# Designing a minibinder against RsfS

The target is the ribosomal silencing factor RsfS from Natranaerobius, a member of a family that keeps bacterial ribosomal subunits from joining.

Target sequence: MQDSLQLAKNIAKKLDDKKGKDIVLLKVKDITLIADYFVIVTGTSTTHIQSLAENLISSLKEEDDFSPLHKEGLAEGNWILLDYDSVLVHIFLEDTREFYNLERLWGEAEEITL

The site combines a loop from Lys29 to Asp36, which presents hydrophobic Ile31, Leu33 and Ile34, with strands carrying Trp79, Leu81 and Leu88. It also includes Trp106 and the acidic Asp83, Asp85 and Glu108. The binder is a helical protein of 93 residues that meets this surface mainly through helices 1 and 3.

Starting design: MSYMGFLMIIFVVFLPILKAKTKEEFLELADEMKEALREAPDDPRLPKRVIRNLDRYIKKKEKDPDVDEEKLELLKELKDDLEEIYEERFGNQ

Predicted starting complex, target first:
Amino acid sequence: MQDSLQLAKNIAKKLDDKKGKDIVLLKVKDITLIADYFVIVTGTSTTHIQSLAENLISSLKEEDDFSPLHKEGLAEGNWILLDYDSVLVHIFLEDTREFYNLERLWGEAEEITL
Amino acid sequence: MSYMGFLMIIFVVFLPILKAKTKEEFLELADEMKEALREAPDDPRLPKRVIRNLDRYIKKKEKDPDVDEEKLELLKELKDDLEEIYEERFGNQ
């Protein structure tokens, strides 16, 4: 089984390959109980963030036979959550990301350099 | 409550629990986490993850020579309470 950091980095690379913007990887292990890492990315449109999510889901299914435990926000296309157990992927439109600013809420988290 | 709502509550309360300066402060914050589990979505996987990750944290801290022993014991009590709530909600599934 791929460790959680390796999974998070793989997810970040796949989002980057599909032109995800401003990708941030936060280590949240030991400061929250919901995941080991957040991967946060911005897309340019509702269609783009939906495509980022769908391409990521398909890629991890094809390569690792790994599907998300939960998907939320896909139809609305403002903030999409993909739950990969140890990694939570947050795909935002830019204005929605600025409004919620998860990085500032989690000021104790280490940002992993990609 | 919603899946995302549950994640946000757990996300925001755990670090303050770890930073609590008094037992009373700890218990108030712990109670928020317990209520979140009582009202969690009908998907047992997310509460189970929360308990698993708390157990992992406790086990890591048991090996830390500088650990606050009182807080470690309170965390163990919290885990026991969360397991009881989990069994009440999901034990027949």

Nothing here is measured in a lab: structures and outcomes alike are computer predictions. Each trial mutates the best design so far, and mutations always refer to the binder.

## Helix 1 and the target's hydrophobic loop

Trial 1 makes F11A and L18R. Phe11 lies against target Thr32, Ile34, Phe38 and Trp106, while Leu18 only grazes target Asp30. Predicted binding shows a gain over the starting design, and both mutations are carried forward. Ala11 still touches target Ile34 and Trp106, and Arg18 rests on target Ile31 and forms a salt bridge with Glu108. The new charge pair, relief of crowding, or both may be responsible.

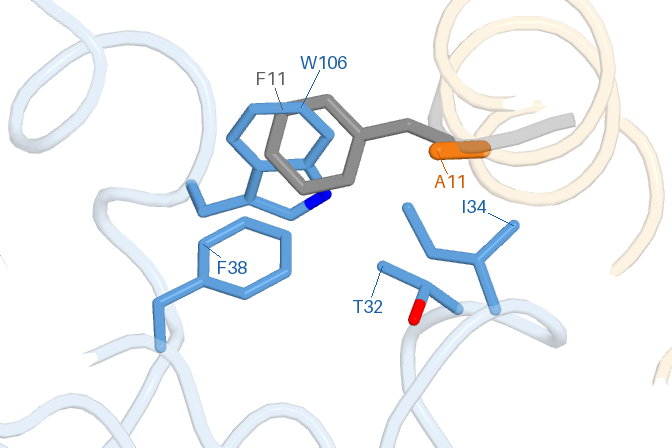
F11A beside target Thr32, Ile34, Phe38 and Trp106, with the old side chain gray, the new one orange and target residues blue. Throughout, dashed lines are the polar contacts of just the one model drawn; the text follows the consensus of the predictions, so the two can differ.

Trial 2 combines L7F, F14Y, R18K and L46I. Leu7 touches target Ile34, Phe14 covers target Ile31 through Leu33, Arg18 pairs with target Glu108, and Leu46 brushes target Asp83. Per the model, the set probably impairs recognition severely, and it is dropped. Phe7 adds target Leu81 and Leu88, and Tyr14 keeps the same partners. Lys18 hydrogen bonds to the backbone of target Asp30 but gives up Ile31 and Glu108, which may outweigh the added packing.

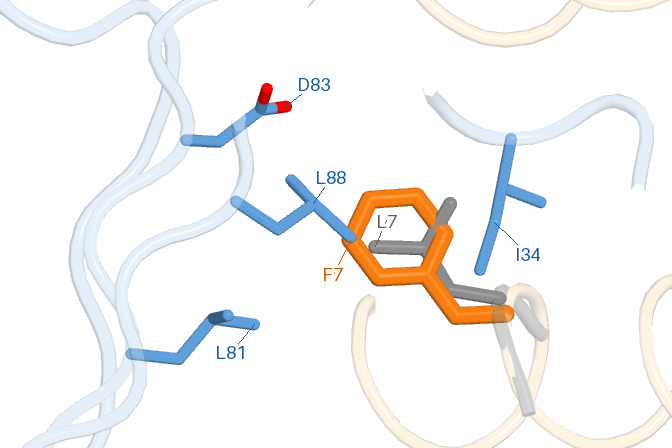
L7F with target Ile34, Leu81, Asp83 and Leu88.

## Helix 3 and the target's aspartates

Trial 3 makes K60M and E73Q. Lys60 forms a salt bridge with target Asp30, while Glu73, in helix 4, has no steady target contact. The variant is a comparable predicted hit to the best design so far and is not kept. Met60 leans on target Asp30, suggesting that this charge pair is dispensable.

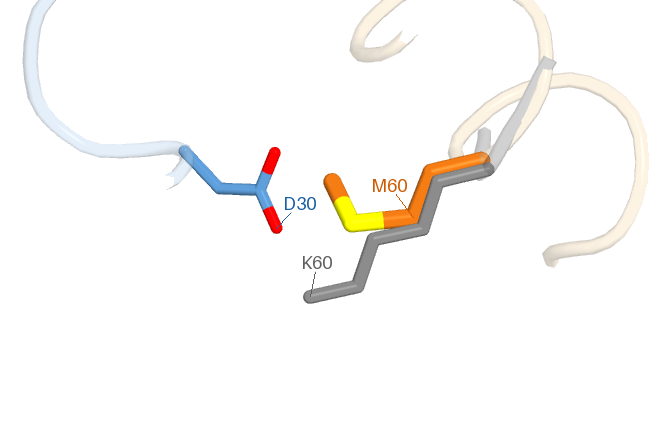
K60M with target Asp30.

Trial 4 makes Y3D, M33A, R49M and K60R. Tyr3 hydrogen bonds to target Asp83, Met33 touches target Leu33, and Lys60 pairs with target Asp30. Arg49 bridges target Asp83 and Asp85 and hydrogen bonds to the Ile34 backbone. In the prediction, this form performs far worse than the best design so far. The model cannot place it reliably, so no new contacts can be read. Removing a positive charge and adding a negative one near the aspartates is a plausible cause.

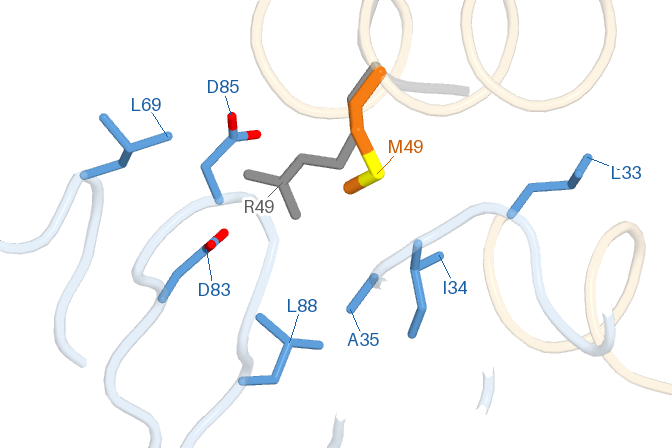
R49M laid onto the earlier design's pose, with target Ile34, Asp83 and Asp85 among the residues drawn.

Trial 5 pairs M33V with R49V, changing the side chains that meet target Leu33 and the Asp83/Asp85 pair, respectively. The result for predicted binding is a large loss. No trustworthy arrangement of the complex emerges. Short, uncharged valine cannot reproduce arginine's salt bridges, although the change at binder position 33 may also contribute.

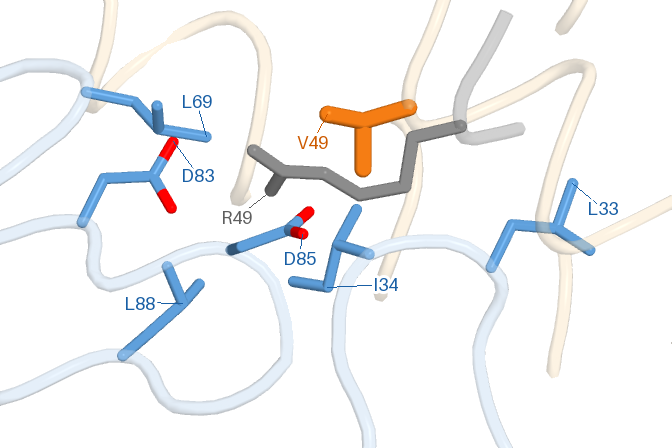
R49V with target Leu33, Ile34, Leu69, Asp83, Asp85 and Leu88.

## Across the target's strands and loop

Trial 6 makes L7M and L54Y, where the leucines touch target Ile34 and Leu33, respectively. Per the model, the pair probably leaves recognition intact, and the best design so far stands. Met7 also reaches target Leu81 and Leu88, and Tyr54 stays on target Leu33. Binder Arg49 and Tyr57 lose some packing, so gains and losses may cancel.

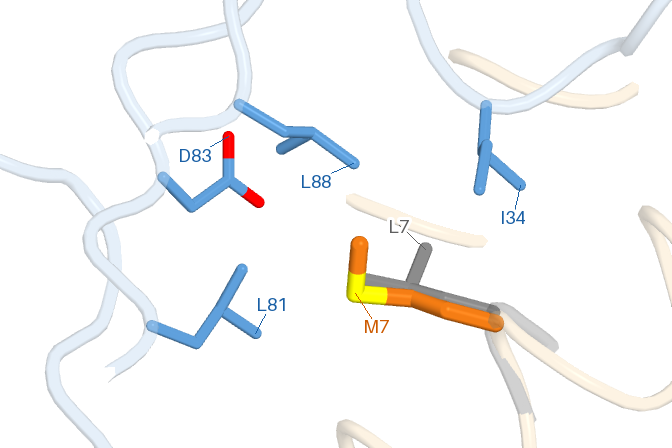
L7M with target Ile34, Leu81, Asp83 and Leu88.

Trial 7 combines Y3Q, M8L, L15Y and R56E. Tyr3 meets target His70 and Asp83, Met8 skims target Leu102 and Leu105, Leu15 touches target Trp106, and Arg56 pairs with target Asp36 close to Lys29. This binder is a far weaker predicted hit and is discarded. Gln3 trades target Asp83 for Glu72, Leu8 remains peripheral, and Tyr15 shifts to target Glu108. Glu56 pairs with target Lys29, which apparently cannot make up for the lost aspartate contacts.

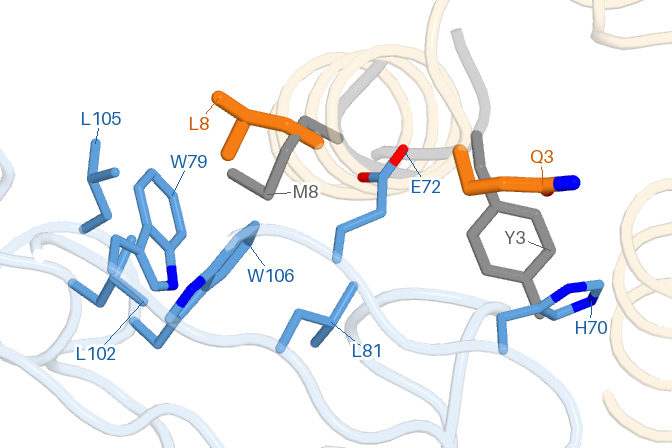
Y3Q and M8L with target His70, Glu72, Trp79, Leu81, Leu102, Leu105 and Trp106.

## Helices 2 and 4, behind the interface

Trial 8 makes E28K, L37F, E83K and E87F, all at binder positions without a lasting target contact. Against the target, this form is predicted to perform better, and all four mutations are carried forward. The new residues also stay off the target, so contacts do not explain the gain. Losing three glutamates might suit an acidic target, or the helices might pack differently.

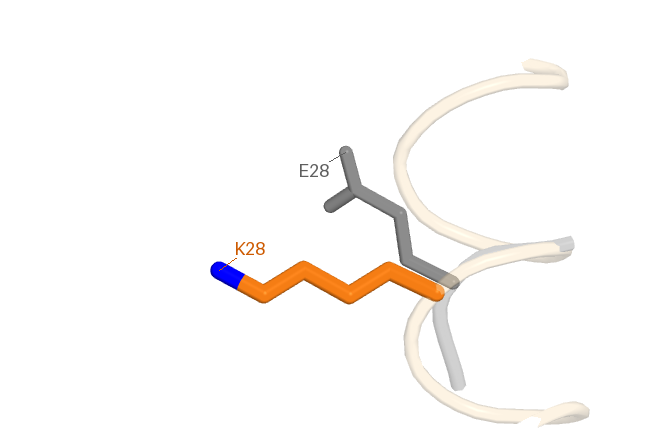
E28K, with no target residue near enough to draw.

## Along the face of helix 1

Trial 9 makes A11R and R18Q. Ala11 now sits among target Thr32, Ile34 and Trp106, and Arg18 holds target Ile31 and Glu108. Computed binding shows a large loss relative to the best design so far. Arg11 retains only target Trp106, and Gln18 turns to the backbone of target Asp30. A bulky charge in a largely hydrophobic spot and the missing salt bridge are both likely costs.

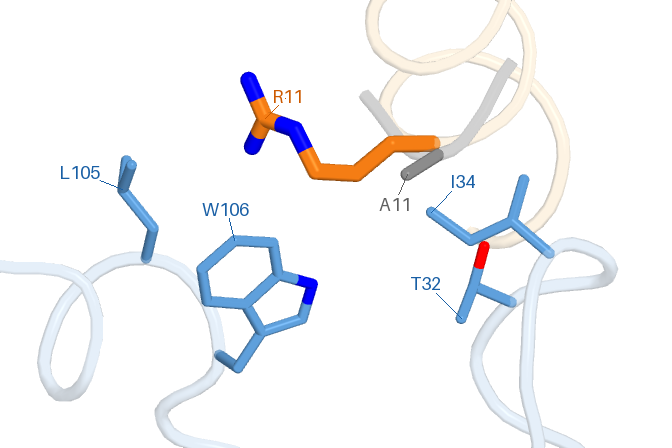
A11R with target Thr32, Ile34, Leu105 and Trp106.

Trial 10 makes M4W and M33F. Met4 lies across target Glu72, Trp79 and Leu81, with its backbone hydrogen bonded to Glu72, and Met33 touches target Leu33. Per the model, the pair probably impairs recognition, and it is dropped. Trp4 gains target His90 but loses Glu72, while Phe33 keeps its partner. Rigid rings may fit these surfaces less well than flexible methionine.

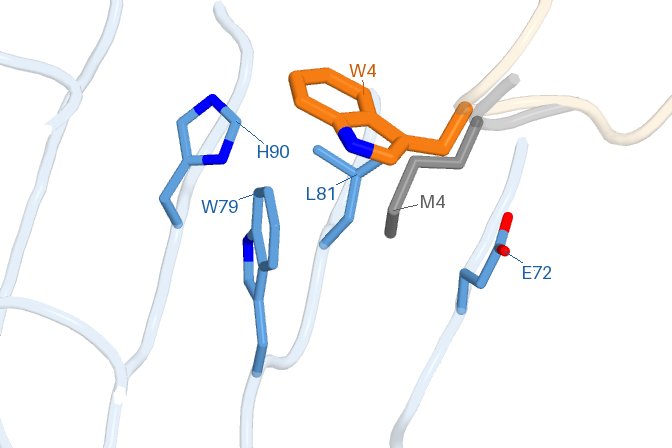
M4W with target Glu72, Trp79, Leu81 and His90.

Trial 11 makes K19M and R49Q. Lys19 pairs with target Glu108, and Arg49, over in helix 3, with target Asp83 and Asp85. The variant is a far weaker predicted hit than the best design so far. Its position on the target is uncertain. Glutamine can hydrogen bond but carries no charge, suggesting that polarity alone is insufficient at position 49, though K19M is not tested separately.

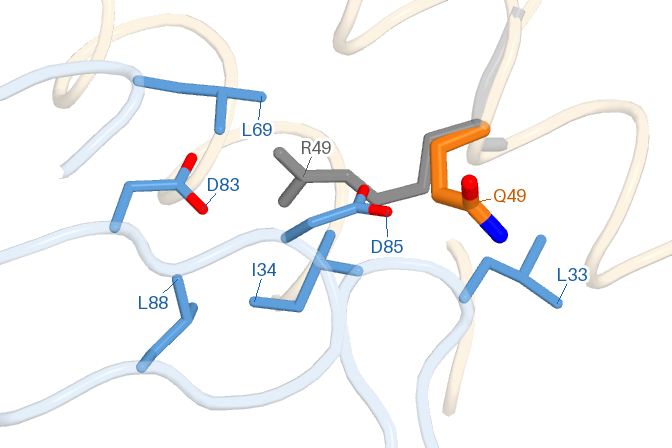
R49Q laid onto the earlier design's pose, with target residues including Ile34, Asp83 and Asp85.

Trial 12 makes F14Q and K60N. Phe14 covers target Ile31, Thr32 and Leu33, and Lys60 pairs with target Asp30. The modelled form performs far worse and is set aside. Gln14 hydrogen bonds to target Thr32 and the Ile31 backbone, Asn60 scarcely reaches target Asp30, and binder Ile10 and Met33 lose target Leu33. Since trial 3 tolerates losing the Lys60 salt bridge, removal of the aromatic cover is the likelier cause.

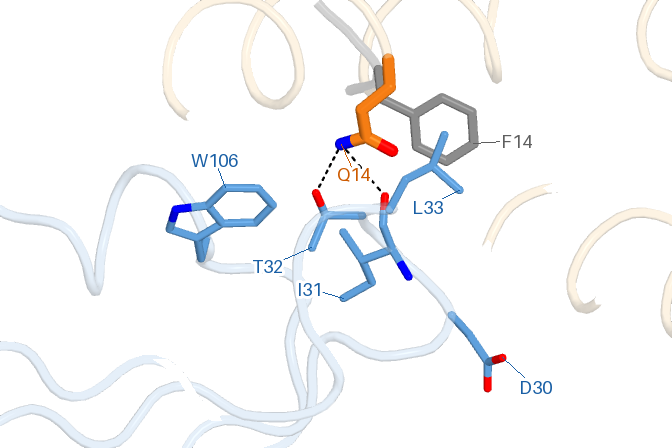
F14Q with target Asp30, Ile31, Thr32, Leu33 and Trp106.

## The binder's framework and its loop contacts

Trial 13 makes P16M and Y86K, and neither original residue has a steady target partner. Predicted binding shows a gain, and both mutations are carried forward. Neither new residue engages the target, and binder Lys19 loses its salt bridge with target Glu108, so the contacts offer no explanation. Replacing proline, which interrupts helical hydrogen bonding, may steady helix 1.

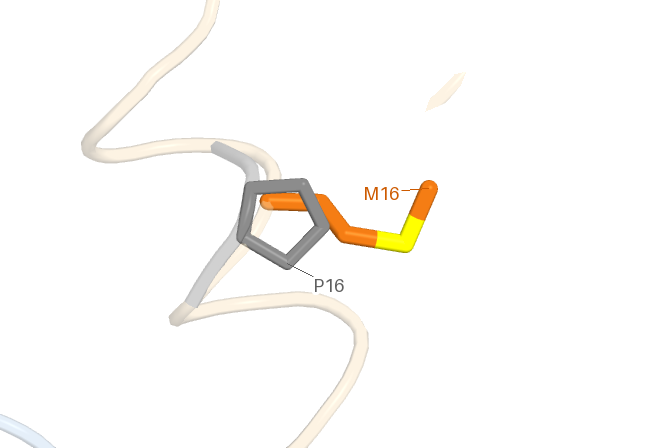
P16M, with no target residue near enough to draw.

Trial 14 combines A11L, V13I, F37L and F87K. Of the old residues, only Ala11 steadily touches the target, at Thr32, Ile34 and Trp106. Per the model, the set probably impairs recognition, and it is not kept. Leu11 exchanges target Trp106 for Phe38, and binder Arg18 loses its hydrogen bond to target Ile31. Extra bulk may shift the helix, but the mutations at 37 and 87 also alter part of trial 8's set.

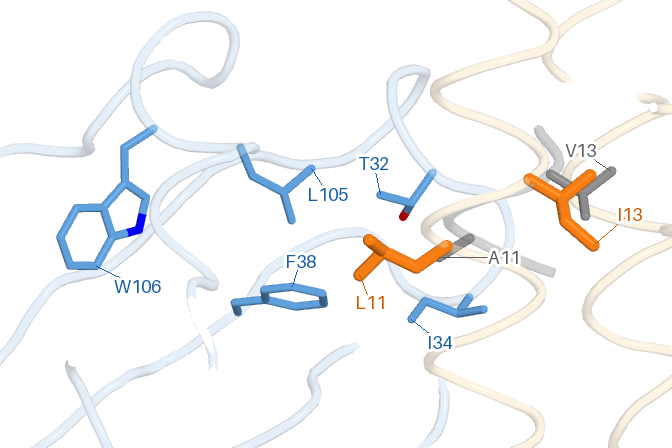
A11L and V13I with target Thr32, Ile34, Phe38, Leu105 and Trp106.

## The charged rim and the helices behind it

Trial 15 makes L7M, R18A, R52N and R56H. Leu7 touches target Ile34, while Arg18 pairs with target Glu108, Arg52 with target Asp85, and Arg56 with target Asp30 and Asp36. This binder is a weaker predicted hit than the best design so far. Met7 adds target Asp83 and Leu88, Ala18 and Asn52 disengage, and His56 touches only target Lys29. As L7M is tolerated in trial 6, the lost salt bridges probably matter more.

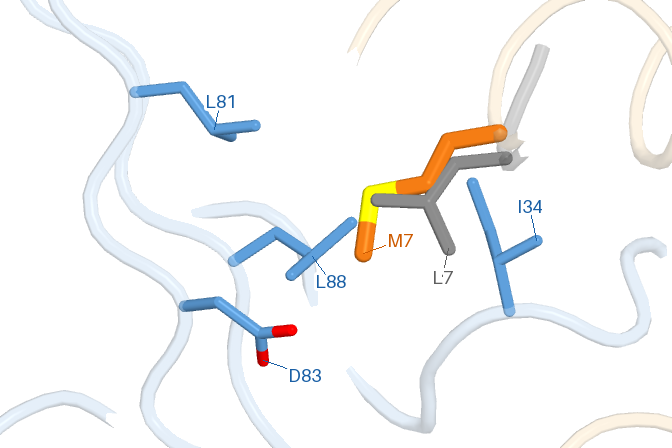
L7M with target Ile34, Leu81, Asp83 and Leu88.

Trial 16 makes D80E and I85V at helix 4 positions lacking steady target contacts. The form is predicted to perform on a par with the best design so far and is not adopted. Both replacements are conservative and stay clear of the target, which fits that result.

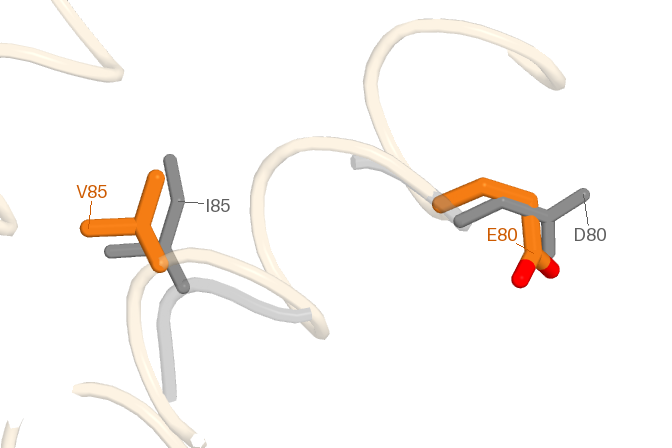
D80E and I85V, with no target residue near enough to draw.

Trial 17 combines L7F, R49M, L54Y and R56L. Leu7 and Leu54 touch target Ile34 and Leu33, respectively, Arg49 bridges target Asp83 and Asp85, and Arg56 bridges target Asp30 and Asp36. Predicted binding suffers a large loss, and the set is dropped. The model finds no dependable placement, probably because hydrophobic side chains cannot replace the arginines facing these acids.

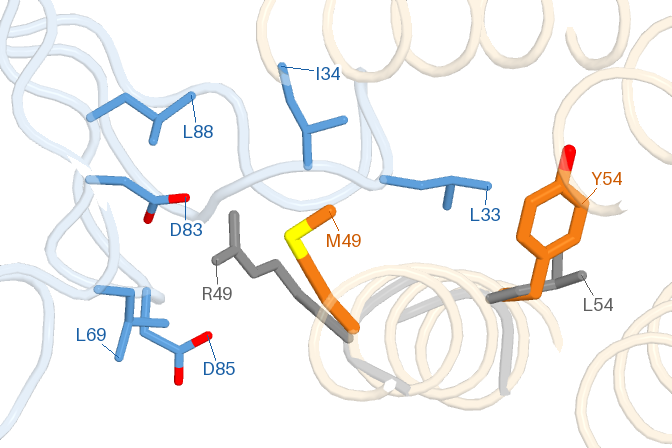
R49M and L54Y laid onto the earlier design's pose, with target residues including Leu33, Ile34, Asp83 and Asp85.

## The whole interface

The best design overall comes from trial 13 and carries F11A, P16M, L18R, E28K, L37F, E83K, Y86K and E87F. Its interface is confidently modelled, and its predicted binding is far better than that of the start.

Final design: MSYMGFLMIIAVVFLMIRKAKTKEEFLKLADEMKEAFREAPDDPRLPKRVIRNLDRYIKKKEKDPDVDEEKLELLKELKDDLKEIKFERFGNQ

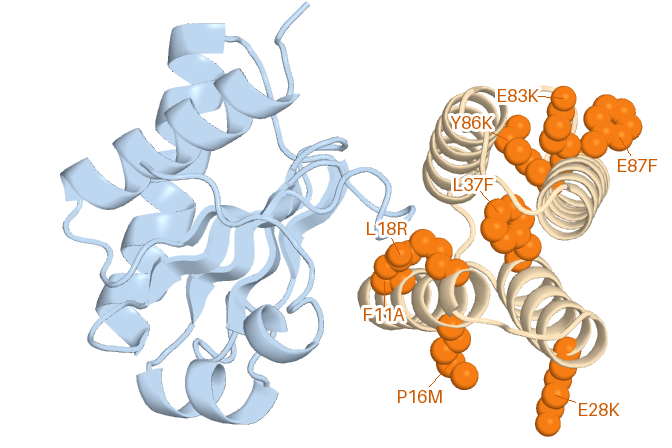
The final complex, with the target pale blue, the binder pale orange and side chains that differ from the start as orange spheres.

The predictions favor hydrophobic cover for target Ile31, Leu33 and Ile34, supplied by binder Phe14 along with Leu7, Ile10, Met33, Val50 and Leu54. They favor a small residue at binder position 11, and Tyr3 and Met4 against the target's strands. Around this patch they favor arginines facing the target's acids: at binder positions 18, 52 and 56, and above all at 49, since every variant lacking that arginine loses a reliable placement.

The predictions argue against stripping those charges, putting glutamine at position 14, or adding bulk at 4 and 11. Positions 7, 54 and 60 appear more tolerant, and changes away from the interface can help. Because every trial changes several residues, each single-position preference remains an inference.